# Antibody Fv variants against a PTS subunit IIA

The target is the PTS lactose/cellobiose transporter subunit IIA from Bacillota.

Target sequence: MSNNEYLTSISMKIIWHSGNARTKANKALDELAEHKFDRAKELMEEARNEIILAHQAQTKIIQEEASGEHYEPSLLFSHAQDTLMTIMSELNITEKLIMLFETLENKR

Starting Fv, with heavy (H:) and light (L:) chains each numbered sequentially: VH: QVQLQESGPGLVKPSQTLSLTCSFSGFSIANLDSAEGWIRQPSGKGLEWLAHIYAGGLAFYNPSLKSRLTISKDTSKNQVSLKITSVTAADTAVYFCAHQNFLDRNINYWGQGTLVTVSS VL: DIQMTQSTSSLSASVGDRVTITCRASQSINGYFNWYQQKPGKAVKLLIYYATSLASGVPSRFSGSGSGTDYTLTISSLQQEDFATYFCQQNEFESSTFGQGTKLEIK

A model of the two together, with the target as the first chain:
Amino acid sequence: MSNNEYLTSISMKIIWHSGNARTKANKALDELAEHKFDRAKELMEEARNEIILAHQAQTKIIQEEASGEHYEPSLLFSHAQDTLMTIMSELNITEKLIMLFETLENKR
Amino acid sequence: QVQLQESGPGLVKPSQTLSLTCSFSGFSIANLDSAEGWIRQPSGKGLEWLAHIYAGGLAFYNPSLKSRLTISKDTSKNQVSLKITSVTAADTAVYFCAHQNFLDRNINYWGQGTLVTVSS
Amino acid sequence: DIQMTQSTSSLSASVGDRVTITCRASQSINGYFNWYQQKPGKAVKLLIYYATSLASGVPSRFSGSGSGTDYTLTISSLQQEDFATYFCQQNEFESSTFGQGTKLEIK
């Protein structure tokens, strides 16, 4: 597999895993709306696990480049990184929402 | 308004190459966050996944059919194509194309299917 | 590769019944799992994605459950329009596999 083909495959894996994380986070918000806080937190752990897989793929490319591998610039890889960072932000916000609503529920 | 339309020959002789095209309307397949695929169904039988293709031409195939299959994507025509070489009567089926988005998995569309018969 | 088994090929039920259709994966999957409805002459319709999420426009009487290897589609109160064949699908990044289908017949 050429470096460009490998980079394309890694890019699509990053997007695919990021999308899985987003799906889990959206489901966690649905559970939060039903006051199922423990279930929402469990889904966010699963979402973080998907992000770990996407991050490992990104980190591997960066480390290979630092050790002398050459990758041509790729708009698809840039899109994949943007997607990952955006969805990480969504997960961070979702975790804050779960914490906030649980705090509000406890103050009833 | 979203439509997937399969187009194919209807009848193909054994040993020939079957060529199918899926035309998409109402959305673009140039989206980087989706895949398009082909699925077939022989009469009275279940669904069999054939192939799917991601952005950048990254394609994956059913291992039992891999040597005979080629999927390709033309984003300028908003079309996806499938070729099956060396067809036999076992390739007679209704052929469907489909689209799946990874950032919103609720977006999952299928065509109506097109019948292809392999007969002498 | 992962095999998807729907052990029941045909199921008869009456309007108003609760119906359960099962699907088993040959190895654990991460919930990358869909349910589809197929009616003769119609395009295949997504019912459930990611094992438990209801697709847009699908009636709430449909629900999905399961994890690991065992997955279930439930119709809480069967309607006449629910006569169809139901397929499960696992959908991995590099491959996909469908179950054999379960035909639901209304008595």
């Amino acid at each position: 597999m050429s470096n460009n083909e490998y980079l394309t495959s890694i890019s699509m894996k990053i997007i695919w895993h990021s999308g899985n994380a987003r799906t889990k986070a959206n489901k966690a918000l649905d559970e939060l709306a039903e006051h199922k806080f423990d279930r929402a937190k469990e889904l966010m752990e699963e979402a973080r696990n998907e992000i770990i897989l996407a991050h490992q793929a990104q980190t591997k490319i960066i480390q290979e480049e630092a050790s002398g591998e050459h990758y041509e610039p790729s708009l698809l890889f840039s899109h994949a990184q943007d997607t990952l960072m955006t969805i990480m932000s969504e997960l961070n916000i979702t975790e804050k929402l779960i914490m906030l609503f649980e705090t509000l529920e406890n103050k009833r | 308004q979203v439509q997937l339309q399969e187009s194919g020959p209807g009848l193909v002789k054994p040993s020939q190459t079957l060529s199918l095209t899926c035309s998409f309307s109402g959305f673009s397949i140039a989206n980087l966050d989706s895949a398009e695929g082909w699925i077939r169904q022989p009469s009275g039988k279940g669904l069999e996944w054939l192939a799917h293709i991601y952005a950048g031409g990254l394609a994956f195939y059913n291992p039992s059919l891999k040597s005979r299959l080629t999927i390709s994507k033309d984003t300028s025509k908003n079309q996806v194509s499938l070729k099956i070489t060396s067809v036999t009567a076992a390739d007679t089926a209704v052929y469907f194309c489909a689209h799946q988005n990874f950032l919103d998995r609720n977006i999952n569309y299928w065509g109506q299917g097109t019948l292809v018969t392999v007969s002498s | 590769d992962i095999q998807m088994t729907q052990s029941t090929s045909s199921l008869s039920a009456s309007v108003g019944d609760r119906v359960t259709i099962t699907c088993r994966a040959s190895q654990s999957i991460n919930g990358y799992f869909n349910w589809y409805q197929q009616k003769p002459g119609k395009a295949v319709k997504l019912l459930i994605y990611y094992a438990t999420s209801l697709a847009s426009g699908v009636p709430s009487r449909f629900s999905g459950s399961g994890s690991g290897t065992d997955y279930t589609l439930t119709i809480s109160s069967l309607q006449q329009e629910d006569f169809a064949t139901y397929f499960c699908q696992q959908n991995e990044f590099e491959s996909s596999t469908f179950g054999q289908g379960t035909k639901l017949e209304i008595k």

Every structure and binding effect described here is computed, not measured.

## L:F93D

L:Phe93 in CDR-L3, which rests against target Met12, Lys13 and Trp16, becomes aspartate. The variant is predicted to behave as a severely compromised binder, so the starting design remains the baseline. No reliable pose emerges, probably because a short, charged side chain cannot cover this largely nonpolar patch.

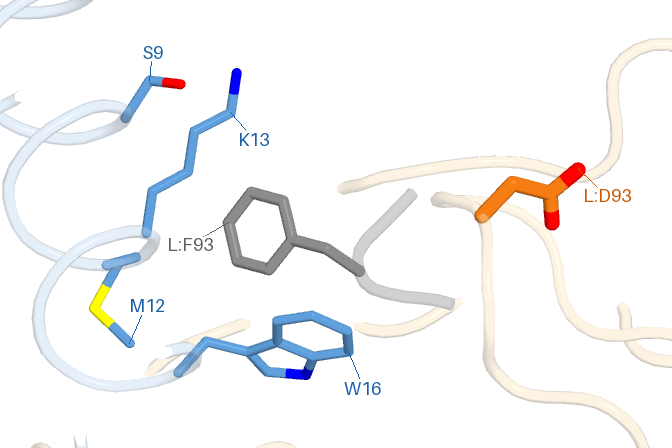
L:F93D laid onto the baseline pose, with the old side chain gray, the new one orange, and target Ser9, Met12, Lys13 and Trp16 blue. Throughout, dashed lines are the polar contacts of just the one model drawn; the discussion ignores those that don't recur across predictions.

## L:Y50R

Arginine replaces L:Tyr50 in CDR-L2, whose ring lies across target Asn20, Thr23 and Lys24. The predicted outcome for target engagement is a large loss, and the mutation is dropped. The complex cannot be modelled with confidence. Losing the ring and bringing a positive charge near Lys24 may both contribute.

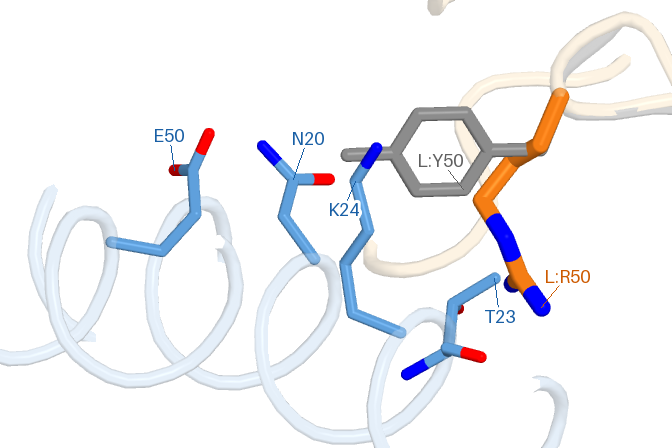
L:Y50R laid onto the baseline pose beside target Asn20, Thr23, Lys24 and Glu50.

## H:L103I

This candidate puts isoleucine in place of H:Leu103, a CDR-H3 residue touching target Thr83. The resulting Fv is predicted to bind about as tightly as the baseline, which stays. H:Ile103 leans on target Ile15, its backbone hydrogen-bonds to Arg22, and H:Phe102 gains contact with Met12. One set of contacts appears to compensate for another.

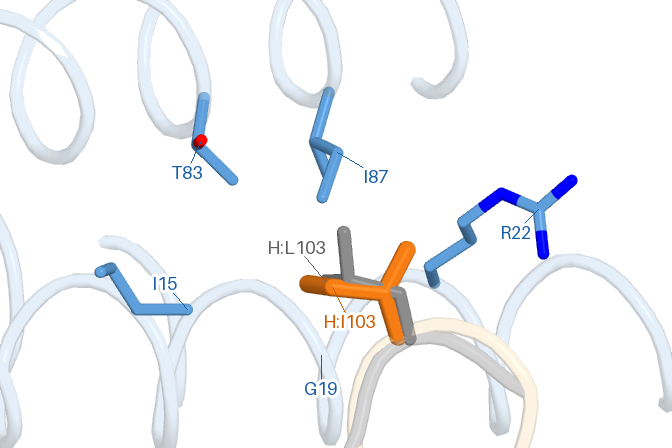
H:L103I with target Ile15, Gly19, Arg22, Thr83 and Ile87.

## H:L32I/H:Y54R

H:Leu32 in CDR-H1, which contacts target Leu76 and His79, becomes isoleucine, while H:Tyr54 in CDR-H2, which covers Met12, becomes arginine. For predicted binding, the pair is detrimental and is not kept.

The Fv adopts a different pose, with H:Ile32 against target Asn92 and H:Arg54 forming salt bridges to Glu45 and Glu95, close to the like-charged Arg48. These contacts apparently do not make up for the original packing, though neither mutation can be blamed alone.

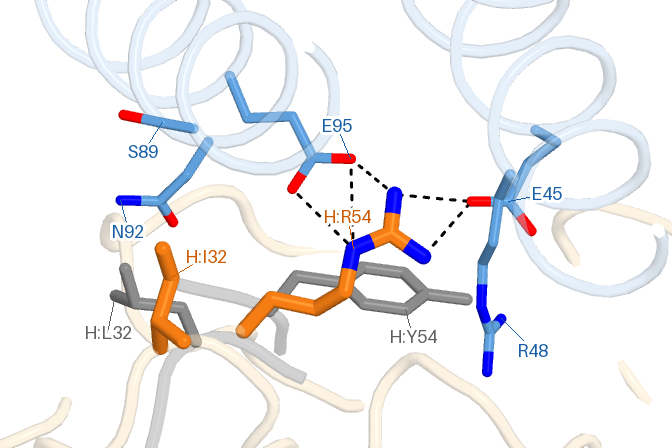
H:L32I/H:Y54R, with the old binder laid onto the new pose, near target Glu45, Arg48, Asn92 and Glu95.

## L:Y50T/L:E92M

Threonine replaces the L:Tyr50 ring over target Asn20, Thr23 and Lys24, and methionine replaces L:Glu92 in CDR-L3, which only grazes Trp16. In the model, this variant behaves as a much poorer binder and is set aside. It yields no trustworthy pose. Loss of the tyrosine, shared with L:Y50R, is the likelier cause, but the methionine may also matter.

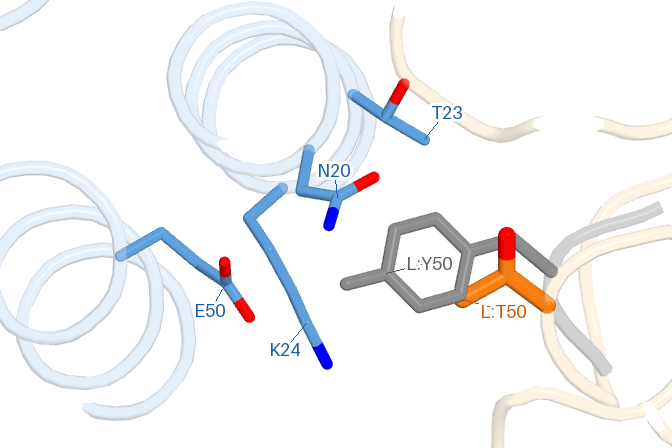
L:Y50T laid onto the baseline pose beside target Asn20, Thr23, Lys24 and Glu50.

## H:L103D

H:Leu103, in contact with target Thr83, becomes aspartate. The computed outcome for engagement is a loss, so leucine stays. H:Asp103 makes a backbone hydrogen bond to target Thr23 but gives up Thr83. Elsewhere, H:Phe102 gains Ile15, H:Arg105 gains Trp16, and H:Asp33 loses Ile15. The cost plausibly comes from putting a carboxylate where a nonpolar side chain fits.

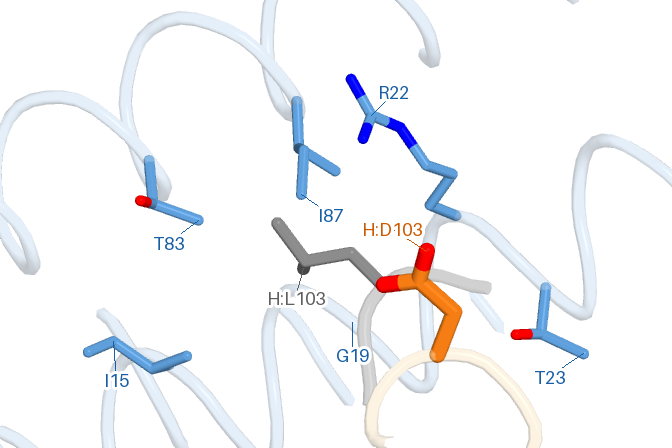
H:L103D with target Ile15, Arg22, Thr23, Thr83 and Ile87.

## H:L58Y/L:S53E

Here tyrosine replaces H:Leu58 in CDR-H2, which sits on target Ser9 and Met12, and glutamate replaces L:Ser53 in CDR-L2, which brushes Lys27. The result is a looser predicted binder than the baseline, and neither mutation is kept.

H:Tyr58 adds target Thr8 to its contacts, while L:Glu53 finds no stable partner. CDR-H3 gains packing on Ile15 and Arg22 and a salt bridge from H:Asp104 to Arg22, but L:Tyr50 loses Asn20. These mixed changes do not clearly explain the decline.

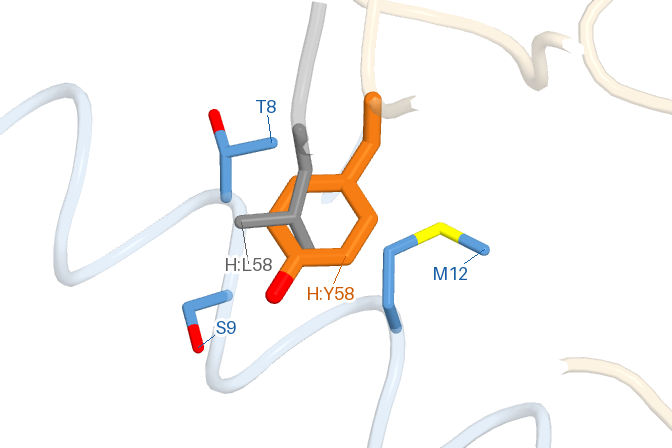
H:L58Y with target Thr8, Ser9 and Met12.

## L:F93V

Valine takes the place of L:Phe93 against target Met12, Lys13 and Trp16. For modelled binding, this is highly detrimental, and phenylalanine stays. No dependable pose is found. Since valine fares as poorly as aspartate, hydrophobicity alone seems insufficient, and the patch probably needs the reach and broad face of the ring.

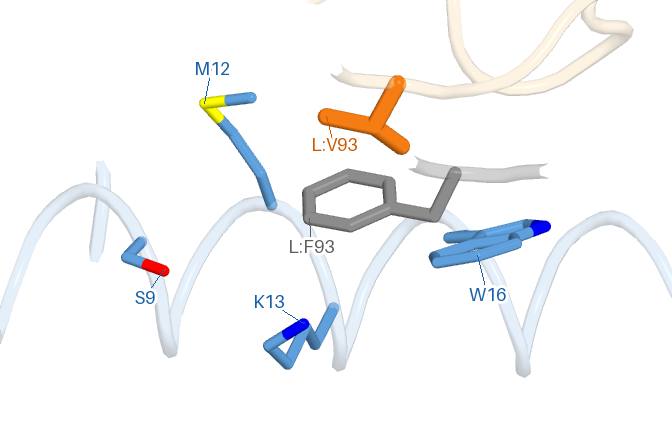
L:F93V with target Ser9, Met12, Lys13 and Trp16.

## H:L103E

Glutamate replaces H:Leu103 at its contact with target Thr83. The variant is expected to behave as a greatly weakened binder and is dropped. It cannot be placed confidently on the target. With isoleucine tolerated and both acids penalized, this position appears to prefer nonpolar side chains, despite the nearby target Arg22.

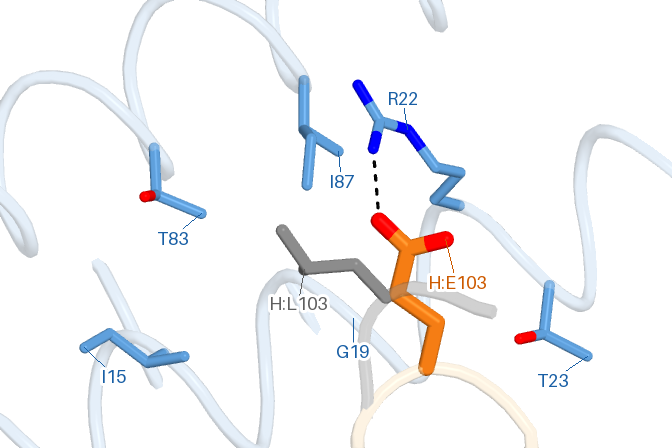
H:L103E with target Ile15, Arg22, Thr23, Thr83 and Ile87.

## L:S53N

L:Ser53, in marginal contact with target Lys27, becomes asparagine. The predicted outcome for engagement is an improvement, and this candidate becomes the baseline. L:Asn53 packs against Lys27, while H:Asp33 gains packing on target His79 and L:Tyr32 on Glu50. The longer, neutral amide probably fills space that serine leaves open.

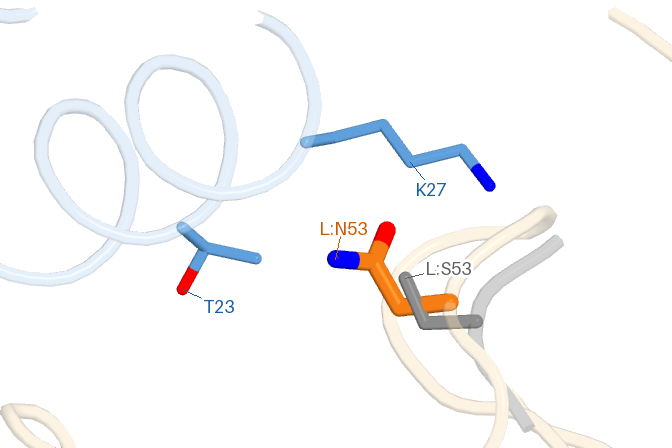
L:S53N with target Thr23 and Lys27.

## H:G56Q/H:G57D

Two CDR-H2 glycines change together: H:Gly56, which skims target Thr8, becomes glutamine, and H:Gly57, which has no consistent target contact, becomes aspartate. The resulting Fv is a tighter predicted binder than the baseline, and both mutations are carried forward.

H:Gln56 hydrogen-bonds to Thr8 and lies against target Leu76, and H:Leu58 now reaches Thr8 too. H:Asp57 makes no lasting contact. Glutamine thus looks the likelier contributor, although no candidate separates the two.

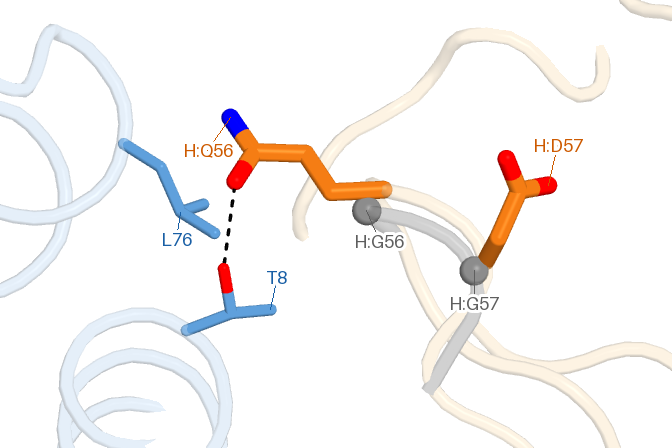
H:G56Q/H:G57D with target Thr8 and Leu76.

## L:E92S

Serine replaces L:Glu92, which only just reaches target Trp16. For predicted binding, the mutation is neutral and is not adopted. L:Ser92 touches Trp16 just as lightly, and a new salt bridge from L:Glu94 to target Lys13 brings no evident benefit. The position seems peripheral, which fits with the tyrosine mattering more in L:Y50T/L:E92M.

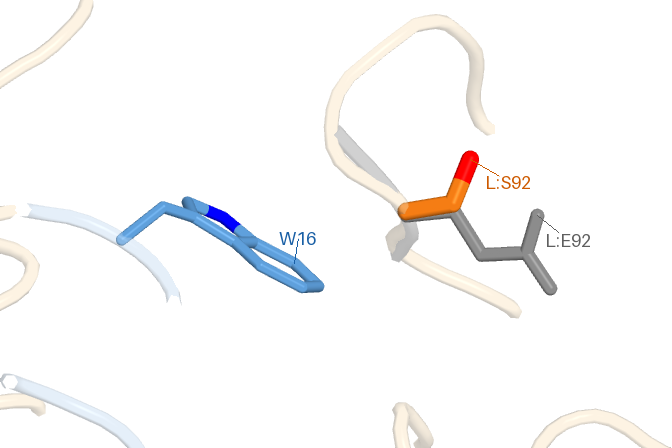
L:E92S with target Trp16.

## H:F102L

H:Phe102 in CDR-H3, which lies against target Trp16, becomes leucine. The variant is modelled as an improved binder and becomes the baseline. H:Leu102 keeps Trp16 and adds target Ile15. A branched aliphatic side chain may fit against these adjacent helix residues better than a flat ring.

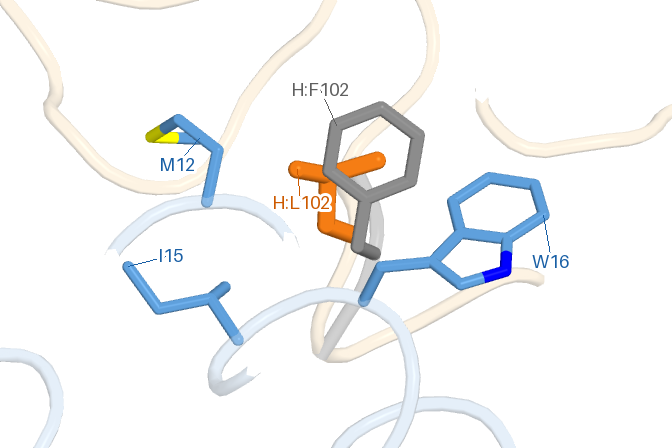
H:F102L with target Met12, Ile15 and Trp16.

## L:T52S

L:Thr52 in CDR-L2, whose backbone hydrogen-bonds to target Lys27, becomes serine. The computed outcome for engagement is essentially no change, so threonine stays. L:Ser52 keeps the bond, presumably because a backbone interaction has little need of the side-chain methyl group.

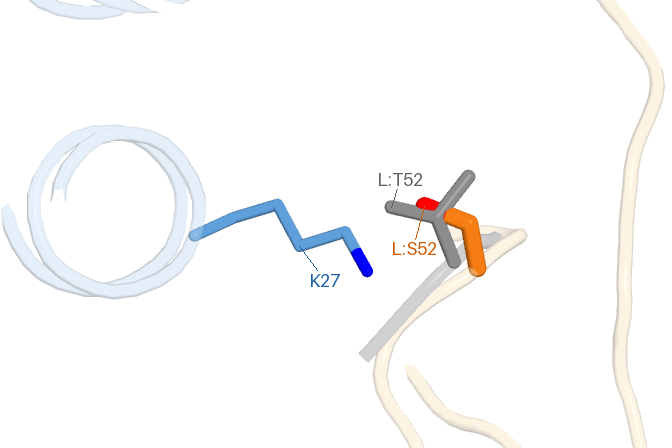
L:T52S with target Lys27.

## H:R105P

This candidate substitutes proline for H:Arg105 in CDR-H3. In the baseline, the arginine lies along target Trp16 and Gly19 and hydrogen-bonds to Asn20 and the Trp16 backbone. The result is a far looser predicted binder, and arginine is retained.

H:Pro105 keeps only the Trp16 packing, and the pose shifts. H:Leu32 and H:Ala55 leave target Leu76, and H:Gln56 trades its Thr8 bond for one to the Leu76 backbone. New CDR-H3 contacts with Met12 and Arg22 do not compensate. The likely reason is that proline cannot donate hydrogen bonds, and it may also reshape the loop.

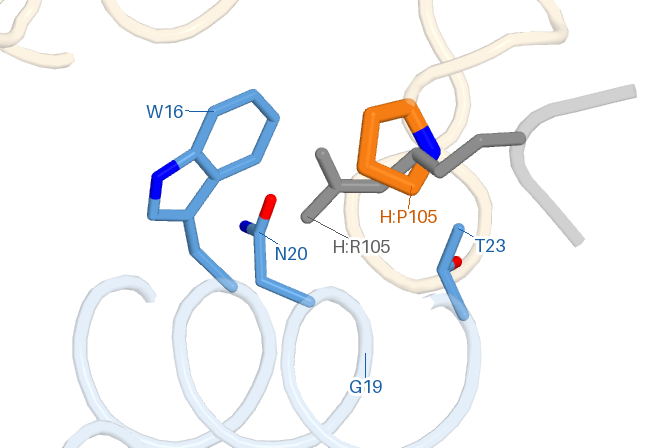
H:R105P with target Trp16, Gly19, Asn20 and Thr23.

## L:S53N/H:G56Q/H:G57D/H:F102L

The best design overall carries these four mutations. Its predicted binding is far better than that of the starting design, and its interface is modelled with confidence.

Sequence: VH: QVQLQESGPGLVKPSQTLSLTCSFSGFSIANLDSAEGWIRQPSGKGLEWLAHIYAQDLAFYNPSLKSRLTISKDTSKNQVSLKITSVTAADTAVYFCAHQNLLDRNINYWGQGTLVTVSS VL: DIQMTQSTSSLSASVGDRVTITCRASQSINGYFNWYQQKPGKAVKLLIYYATNLASGVPSRFSGSGSGTDYTLTISSLQQEDFATYFCQQNEFESSTFGQGTKLEIK

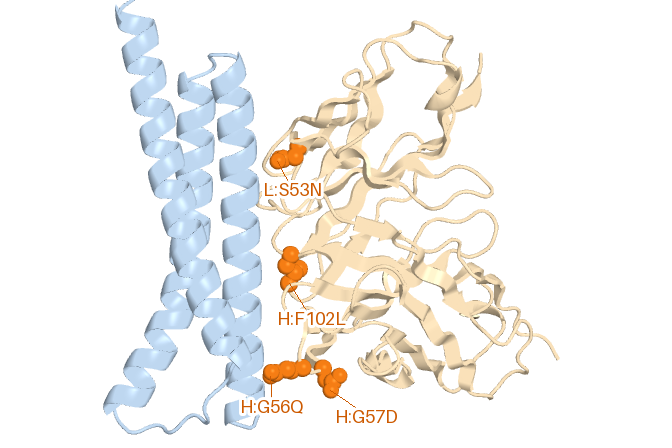
The whole final complex, with the target pale blue, the binder pale orange, and side chains that differ from the start as orange spheres.

## What the predictions favor

The predictions favor close packing along the target helix that bears Met12, Trp16 and Asn20. Aromatic rings are preferred at L:Phe93 and L:Tyr50, and H:Arg105 supplies both packing and hydrogen bonds. Near target Ile15 and Thr83, aliphatic side chains do best: leucine at H:102, and leucine or isoleucine at H:103.

Toward the edges, neutral amides are favored: L:Asn53 against target Lys27, and H:Gln56, tested only with H:Asp57, between Thr8 and Leu76. H:Leu32, H:Tyr54 and H:Leu58 are worth keeping, although the evidence comes only from paired mutations. L:52 and L:92 tolerate serine without gain.

The predictions argue against small or charged replacements for L:Phe93 and L:Tyr50, acids at H:103, and proline at H:105. A nearby positive charge on the target is not reason enough to add an acid, since candidates placing one near Arg22 or Lys27 all lose predicted binding.